# Substitutions at the surface of the RelE toxin: worked problems

The target is the addiction module toxin RelE from Candidatus Pacearchaeota.

Target sequence: MSHKVIWSKKSLDFLNKLEPFVSKRIVKYVREFSENPRAREFKRLKGESAFRLRAGNYRIIFDFDSKNQQIQIIGIGHRKNIYK

Starting minibinder: NKQDEKDEKILEKALDLGGKYFDKVEDAMEAGDTETVEKYFKKILKVEKKVIKKLGKKKLSKSIKKVLKVVIKEFQIMKEMSKKLLKKLAKKQ

The two are predicted to dock like this:
Amino acid sequence: MSHKVIWSKKSLDFLNKLEPFVSKRIVKYVREFSENPRAREFKRLKGESAFRLRAGNYRIIFDFDSKNQQIQIIGIGHRKNIYK
Amino acid sequence: NKQDEKDEKILEKALDLGGKYFDKVEDAMEAGDTETVEKYFKKILKVEKKVIKKLGKKKLSKSIKKVLKVVIKEFQIMKEMSKKLLKKLAKKQ
Repeated sequence: MSHKVIWSKKSLDFLNKLEPFVSKRIVKYVREFSENPRAREFKRLKGESAFRLRAGNYRIIFDFDSKNQQIQIIGIGHRKNIYK
Repeated sequence: NKQDEKDEKILEKALDLGGKYFDKVEDAMEAGDTETVEKYFKKILKVEKKVIKKLGKKKLSKSIKKVLKVVIKEFQIMKEMSKKLLKKLAKKQ
């Protein structure tokens, strides 16, 4: 089942700061996930409704909007920023 | 060109594999498993060395040189993070 991907302004701003090789790969990971969610591992964030998808050195935070059959990308971060 | 496609695929696979190995480093850190952190840190080093060896002797296009620099930067970050995690584990004794 394919889902429409909706990118938050925050996530788009993050992508625009990345080298094209990196940003293209993140978009590819998300597109592939939206087309076949079972092909990639993701985790629910503890104590939250949001999920985390691992995409190389990046983490993609998203919600599943079943009402509109959408995957809403709410944030993207580099794994280095987890260990501040 | 076809050579650029092959070179880029090598770089994509290396970054994907390095990232998967670092996922193992992160999981081992949460478990306090120093031996496994060290194991996968070494695997990350080997992946970087292999890609540099494989592409370092080739005539690379300008675009592939840019991608290679990006990939090396990402590996440097993973190596620095692995070293920080190992230091944290050593402090716990």

Every structure and every binding effect described here is a computational prediction; none has been measured in a laboratory.

## Helix 1 and helix 3 against the target

Problem 1. The starting design is the first running best. Step 1 makes four substitutions in the binder: L15Q in helix 1, plus E74M, M78V and K88P in helix 3. How does the calculation rank the result?

Solution. L15Q + E74M + M78V + K88P is strongly disfavored by the calculation, and the running best stays. Before the change, E74 hydrogen-bonds to the target's N57 and H78, M78 rests against N57, L15 makes only marginal contact with F21, and K88 has no steady partner. Afterwards the model finds no reliable placement for the binder, so there are no new contacts to read. Replacing E74 with methionine removes a polar partner, and proline tends to disrupt helices. Either could contribute, but the four changes cannot be separated.

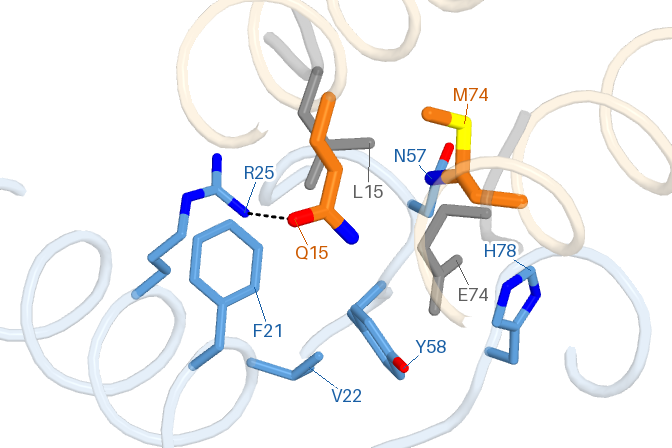
Close-up of E74M and L15Q, with the old side chains gray, the new ones orange and the target's F21, V22, R25, N57, Y58 and H78 blue. In every panel, a dashed line is a polar contact in that particular model; the text goes by what most predictions agree on, which may be fewer bonds.

Problem 2. Step 2 makes one substitution near the end of helix 3, K84R, which keeps the positive charge. What changes?

Solution. Very little: K84R is computed to be neutral, and the running best stays. Neither lysine nor arginine has a steady target contact here. Elsewhere, G19 loses its backbone hydrogen bond to the target's R79, and D23 loses its salt bridge with R54. A like-for-like charge with no partner plausibly has little to offer.

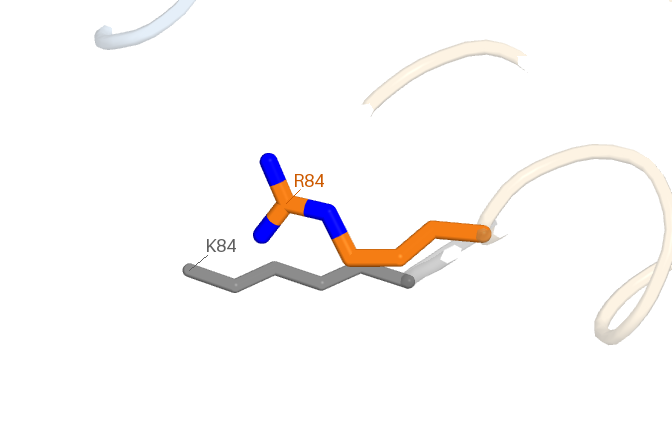
Close-up of K84R, where no target residue is close enough to be drawn.

## The arginine cluster: R54, R59 and R79

Problem 3. Step 3 is D23N, in helix 1. It swaps an acid for a neutral amide of nearly the same size. Is the charge worth keeping?

Solution. D23N is predicted to bind better than the running best and replaces it. D23 lies against the target's R54 and forms salt bridges with R54, R59 and R79. N23 stays against R54 and hydrogen-bonds to R79. E26 and D27 still offer negative charge nearby, which may be why the loss is tolerated, but the contacts do not explain an actual gain. Elsewhere, E74 gains a backbone hydrogen bond to N57, while E26 loses its salt bridge with R59.

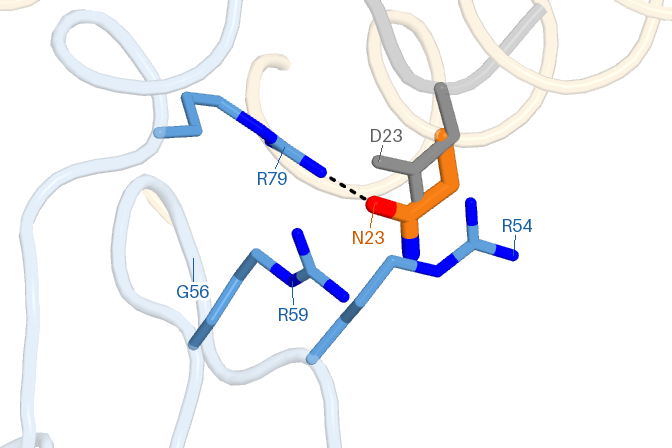
Close-up of D23N with the target's R54, G56, R59 and R79.

Problem 4. Step 4 combines E8D, N23Q and E26L in helix 1 with V70G in helix 3. Where does this leave the design?

Solution. The combination is computed to be very unfavorable, and the running best stays. In the running best, E8 touches the target's F21, N23 contacts R54 and R79, E26 bridges to R54 and R79 while also meeting Y83, and V70 lies against E19. The variant has no dependable modelled placement, so its own contacts are unknown. Leucine cannot replace the charge of E26, a likely part of the problem, though the bundle does not isolate it.

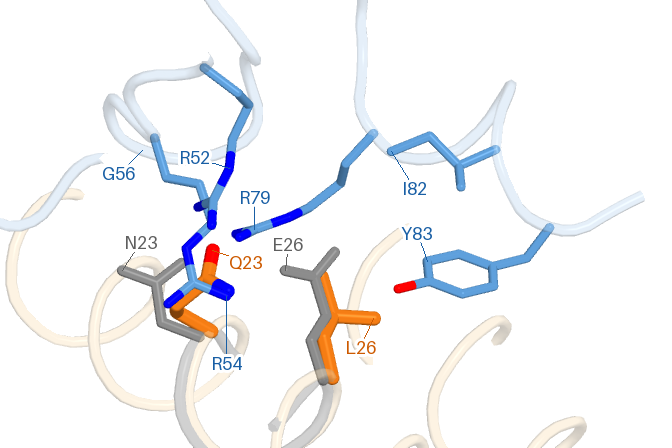
Close-up of E26L and N23Q, with the variant laid onto the earlier design's pose, beside the target's R52, R54, G56, R79, I82 and Y83.

Problem 5. Step 5 is E26Q alone, in helix 1. The side chain keeps its length and polarity but loses its charge. Does that suffice?

Solution. No: E26Q is strongly disfavored by the calculation, and the running best stays. E26 has salt bridges with the target's R54 and R79, and it also hydrogen-bonds to Y83 and lies against it. Q26 hydrogen-bonds to R59 and R79 and rests against R79, but the salt bridges and the Y83 contact are gone. L15 gains contact with R25, which does not compensate. Among arginines, a neutral amide is probably a poor stand-in for an acid at this position.

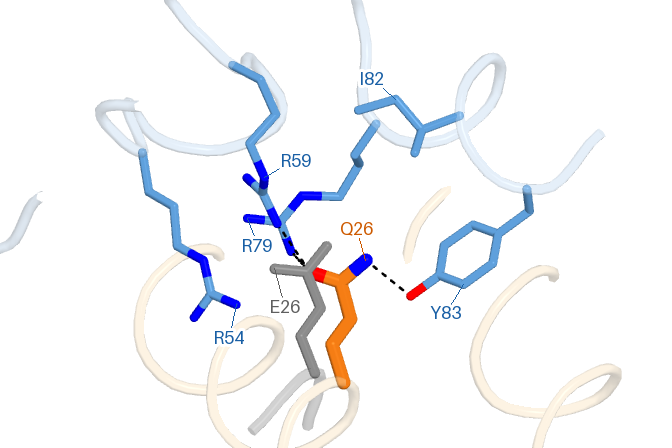
Close-up of E26Q with the target's R54, R59, R79, I82 and Y83.

## Along helix 3: H78, K80 and E19

Problem 6. Step 6 is I77D, in helix 3, exchanging a greasy side chain for a short acidic one. How does it fare?

Solution. I77D is predicted to bind far better, and it becomes the running best. I77 lies against the target's H78 and K80; D77 keeps contact with H78 and adds a hydrogen bond to it. A polar, acidic residue probably suits this polar, basic patch better than isoleucine does. Other contacts shift too: L15 reaches F21, F22 reaches Y83 and E74 reaches V22, while E74 loses its hydrogen bond to H78 and M78 leaves N57.

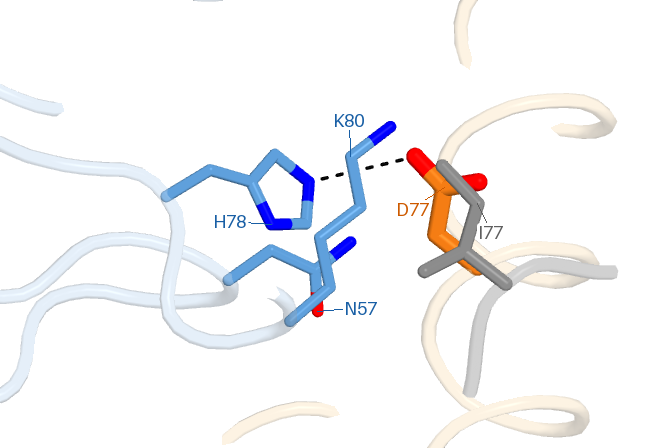
Close-up of I77D with the target's N57, H78 and K80.

Problem 7. Step 7 is K66H, also in helix 3. What does the new ring bring?

Solution. K66H leaves the predicted ranking about where it was, so the running best stays. K66 has no steady target contact, whereas H66 hydrogen-bonds to the target's E19. One added polar contact at this position evidently counts for little in the calculation.

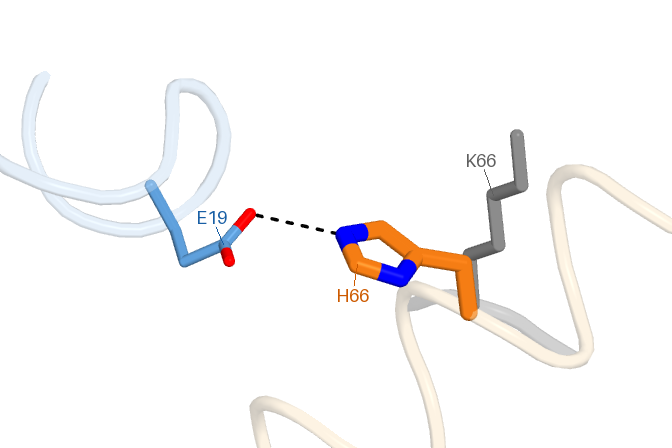
Close-up of K66H with the target's E19.

## From R25 to Y83

Problem 8. Step 8 joins three substitutions in helix 1, E12N, F22L and M29F, to K84R in helix 3. What is the combined effect?

Solution. E12N + F22L + M29F + K84R is favored by the calculation and becomes the running best. E12 lies against the target's F21 and R25 and has a salt bridge with R25. N12 keeps F21 and hydrogen-bonds to R25 through both backbone and side chain. L22 keeps R79 but gives up Y83. F29 now rests against Y83, where M29 has no steady contact. R84 also lies against Y83 and K84, and its side chain hydrogen-bonds to the backbone of K80 and Y83. The added contact around Y83 may help, but no single substitution can take the credit.

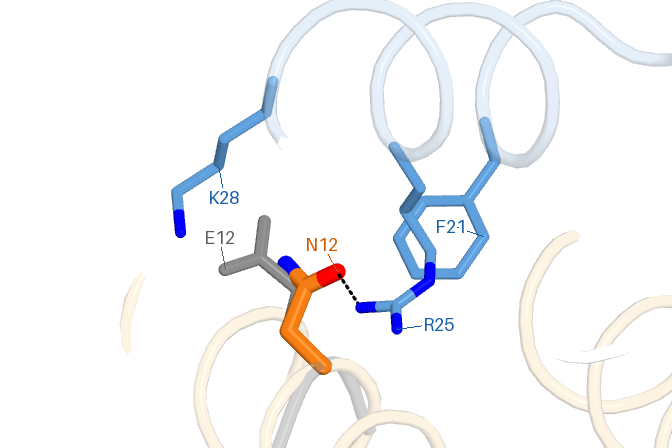
Close-up of E12N with the target's F21, R25 and K28.

Problem 9. Step 9 is E26K, which reverses the charge at a helix 1 position already seen. What follows?

Solution. E26K is predicted to bind worse, and the running best stays. K26 still touches the target's Y83, but the hydrogen bond to Y83 and the salt bridges with R54 and R79 are lost. F29 and R84 also leave Y83, and E30 loses its salt bridge with K43. The likely reason is simple: a positive side chain is set among positive ones.

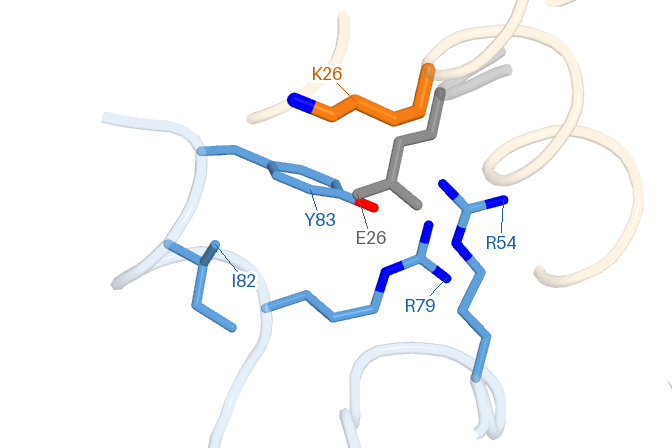
Close-up of E26K with the target's R54, R79, I82 and Y83.

Problem 10. Step 10 is L85Y, in helix 3, replacing an aliphatic side chain with an aromatic one. Is the ring an advantage?

Solution. L85Y is computed to be neither favorable nor unfavorable, and the running best stays. Both L85 and Y85 lie against the target's Y83. Around them, E30 gains contact with Y83 but loses K43, while E26 loses its hydrogen bond to Y83. Either bulky side chain seems able to cover Y83.

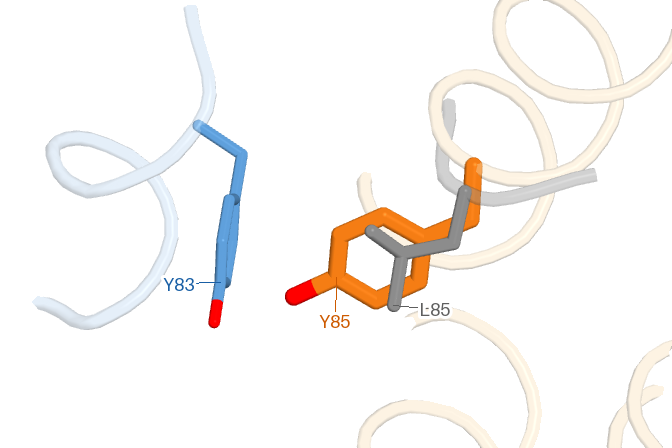
Close-up of L85Y with the target's Y83.

## Back to R54 and R79

Problem 11. Step 11 is N23D, restoring the starting residue in helix 1 within the improved design. Does the acid matter now?

Solution. N23D comes out about level in the calculation, and the running best stays. N23 contacts R54 and hydrogen-bonds to R79; D23 contacts R54 and forms salt bridges with both arginines. The earlier advantage of asparagine is therefore not clear in this background. Both small polar side chains appear to suit the site.

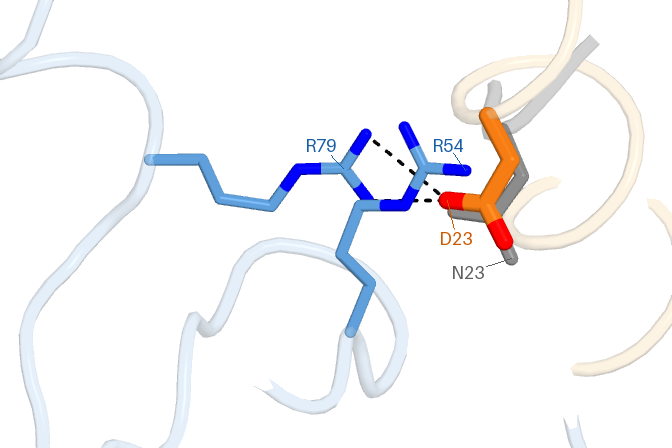
Close-up of N23D with the target's R54 and R79.

Problem 12. Step 12 combines E26V in helix 1 with D77E, M78L and L85F in helix 3. How is the set judged?

Solution. The set is predicted to bind far worse, and the running best stays. V26 keeps the target's Y83 but loses the salt bridges with R54 and R79. E77 stays against H78 and gains a salt bridge with K80, L78 stays on N57, and F85 stays on Y83. Elsewhere, F29 leaves Y83 and E30 loses K43. Losing the acid at position 26 is the likeliest cause, in line with E26Q and E26K, but the set does not prove it.

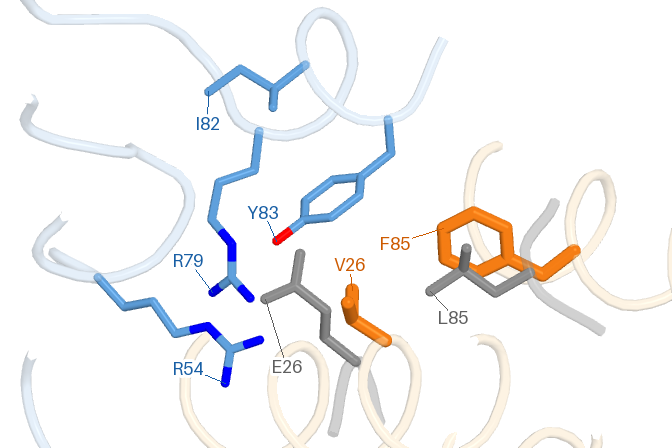
Close-up of E26V and L85F with the target's R54, R79, I82 and Y83.

Problem 13. Step 13 combines E8K and N23D in helix 1 with L85F and K88R in helix 3. What is the verdict?

Solution. The predicted ranking hardly moves, and the running best stays. K8 makes only slight contact with the target's F21, where E8 rests against it. D23 regains salt bridges with R54 and R79, and F85 stays on Y83. K88 touches Y83 and hydrogen-bonds to the backbone of K84, while R88 hydrogen-bonds to the backbone of Y83 instead. Small gains and losses may cancel, so the result does not show that each change is neutral alone.

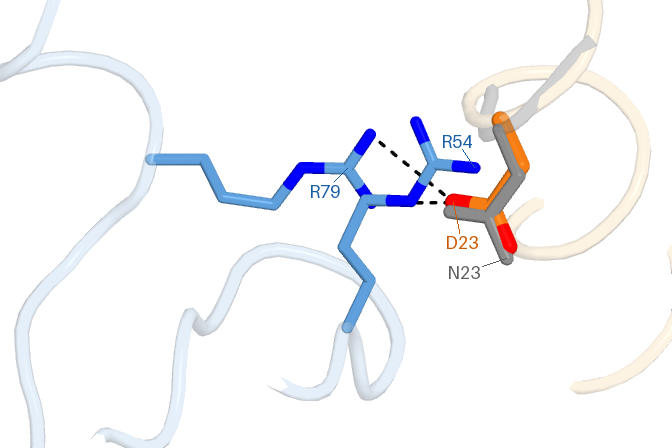
Close-up of N23D, one of the four substitutions in this step, with the target's R54 and R79.

## Around Y83, G56 and K43

Problem 14. Step 14 is F29Y, in helix 1, adding a hydroxyl to the ring. Does it help?

Solution. F29Y is computed to make no real difference, and the running best stays. Both rings lie against the target's Y83. E30 loses its salt bridge with K43, with no visible penalty in the ranking. The aromatic character shared by the two residues probably matters more than the hydroxyl.

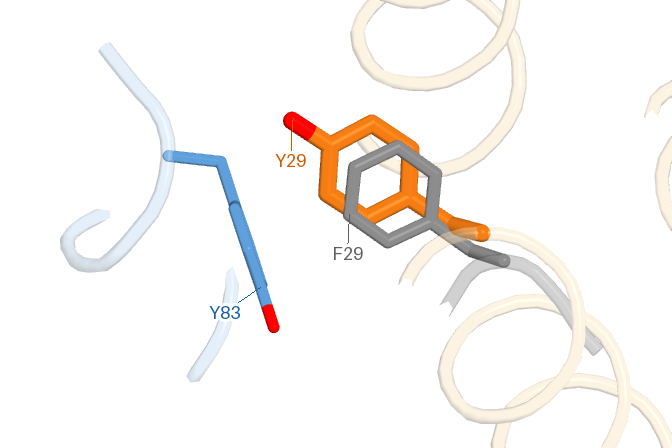
Close-up of F29Y with the target's Y83.

Problem 15. Step 15 is N23Y, placing a large aromatic side chain in helix 1. Is there room for it?

Solution. N23Y is disfavored by the calculation, and the running best stays. Y23 keeps contact with the target's R54, reaches G56 and hydrogen-bonds to its backbone, but loses the hydrogen bond to R79. L22 also leaves R79, E30 loses K43 and K88 leaves Y83. The bulk of tyrosine probably disturbs neighbors that asparagine and aspartate leave in place.

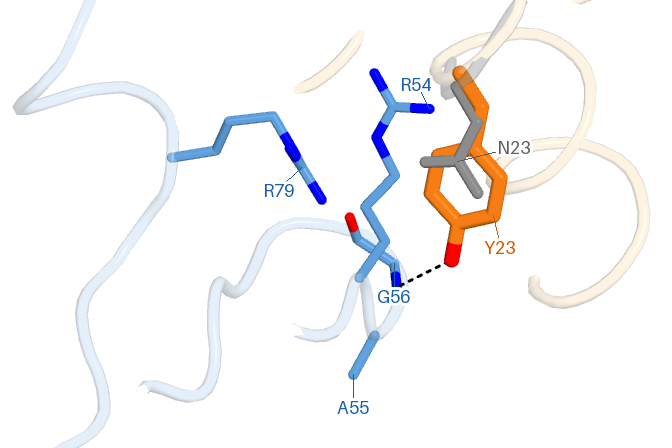
Close-up of N23Y with the target's R54, A55, G56 and R79.

Problem 16. Step 16 is M81W, in helix 3, a much larger side chain. What does the extra surface buy?

Solution. M81W ranks level with the running best, which stays. M81 lies against the target's R79 and Y83. W81 covers both, adds K80, and hydrogen-bonds to the backbone of R79 and I82. Meanwhile R84 loses its contacts with Y83, which may offset the gain.

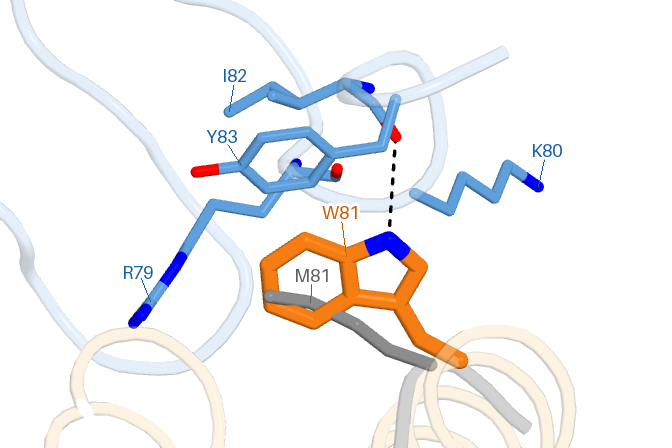
Close-up of M81W with the target's R79, K80, I82 and Y83.

Problem 17. Step 17 is E30I, in helix 1, trading an acid for a greasy side chain. How much does the charge count?

Solution. E30I is predicted to bind about equally well, and the running best stays. E30 has a salt bridge with the target's K43; I30 has only a slight contact with Y83. M81 and R84 leave Y83, while M81 gains N57 and K80. The K43 salt bridge seems to contribute little to the prediction.

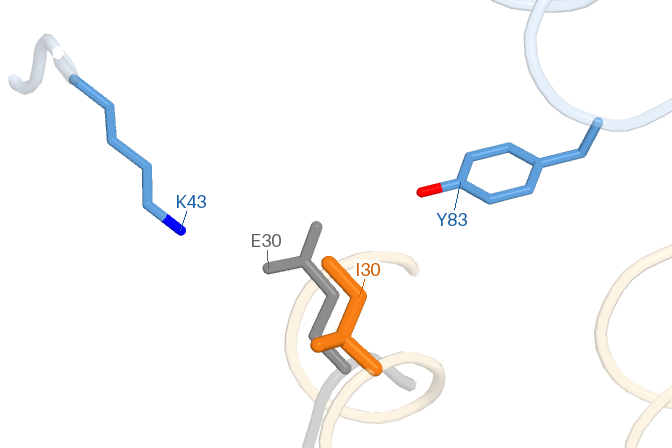
Close-up of E30I with the target's K43 and Y83.

## The finished design

The overall best is the design from step 8. It carries E12N, F22L, D23N, M29F, I77D and K84R, and is predicted to bind far better than the starting design.

Final design: NKQDEKDEKILNKALDLGGKYLNKVEDAFEAGDTETVEKYFKKILKVEKKVIKKLGKKKLSKSIKKVLKVVIKEFQDMKEMSKRLLKKLAKKQ

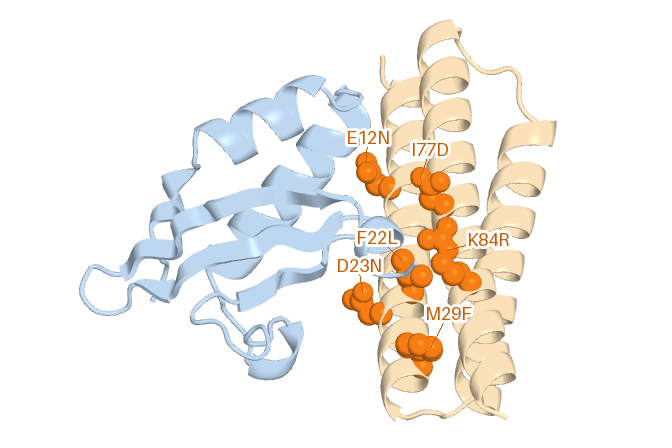
The whole final complex, with the target pale blue, the binder pale orange and the side chains that differ from the start shown as orange spheres.

## What this target wants from a binder

The predictions favor a helix 1 that brings acid to the target's R54 and R79. Position 26 is the clearest case: glutamate is preferred, glutamine and lysine each do worse alone, and leucine and valine appear only in failing combinations. Position 23 wants a small polar side chain, asparagine or aspartate, and tyrosine is best avoided.

On helix 3, position 77 favors aspartate over isoleucine beside H78. Glutamate there is unresolved, since it was tried only in a failing set. E74, with its polar contacts to N57 and Y58, is worth keeping, though its replacement was never tested alone.

Around Y83, the predictions favor broad, bulky cover. Phenylalanine and tyrosine are equivalent at 29, leucine and tyrosine at 85, and methionine and tryptophan at 81. Near R25, asparagine at 12 belongs to a favorable combination, but its own share is unknown.

Positions 30 and 66 tolerate change, so a new contact there should not be assumed to improve binding. The general caution is to avoid stripping or reversing the acid at 26, and to test bundled substitutions singly before trusting any one of them.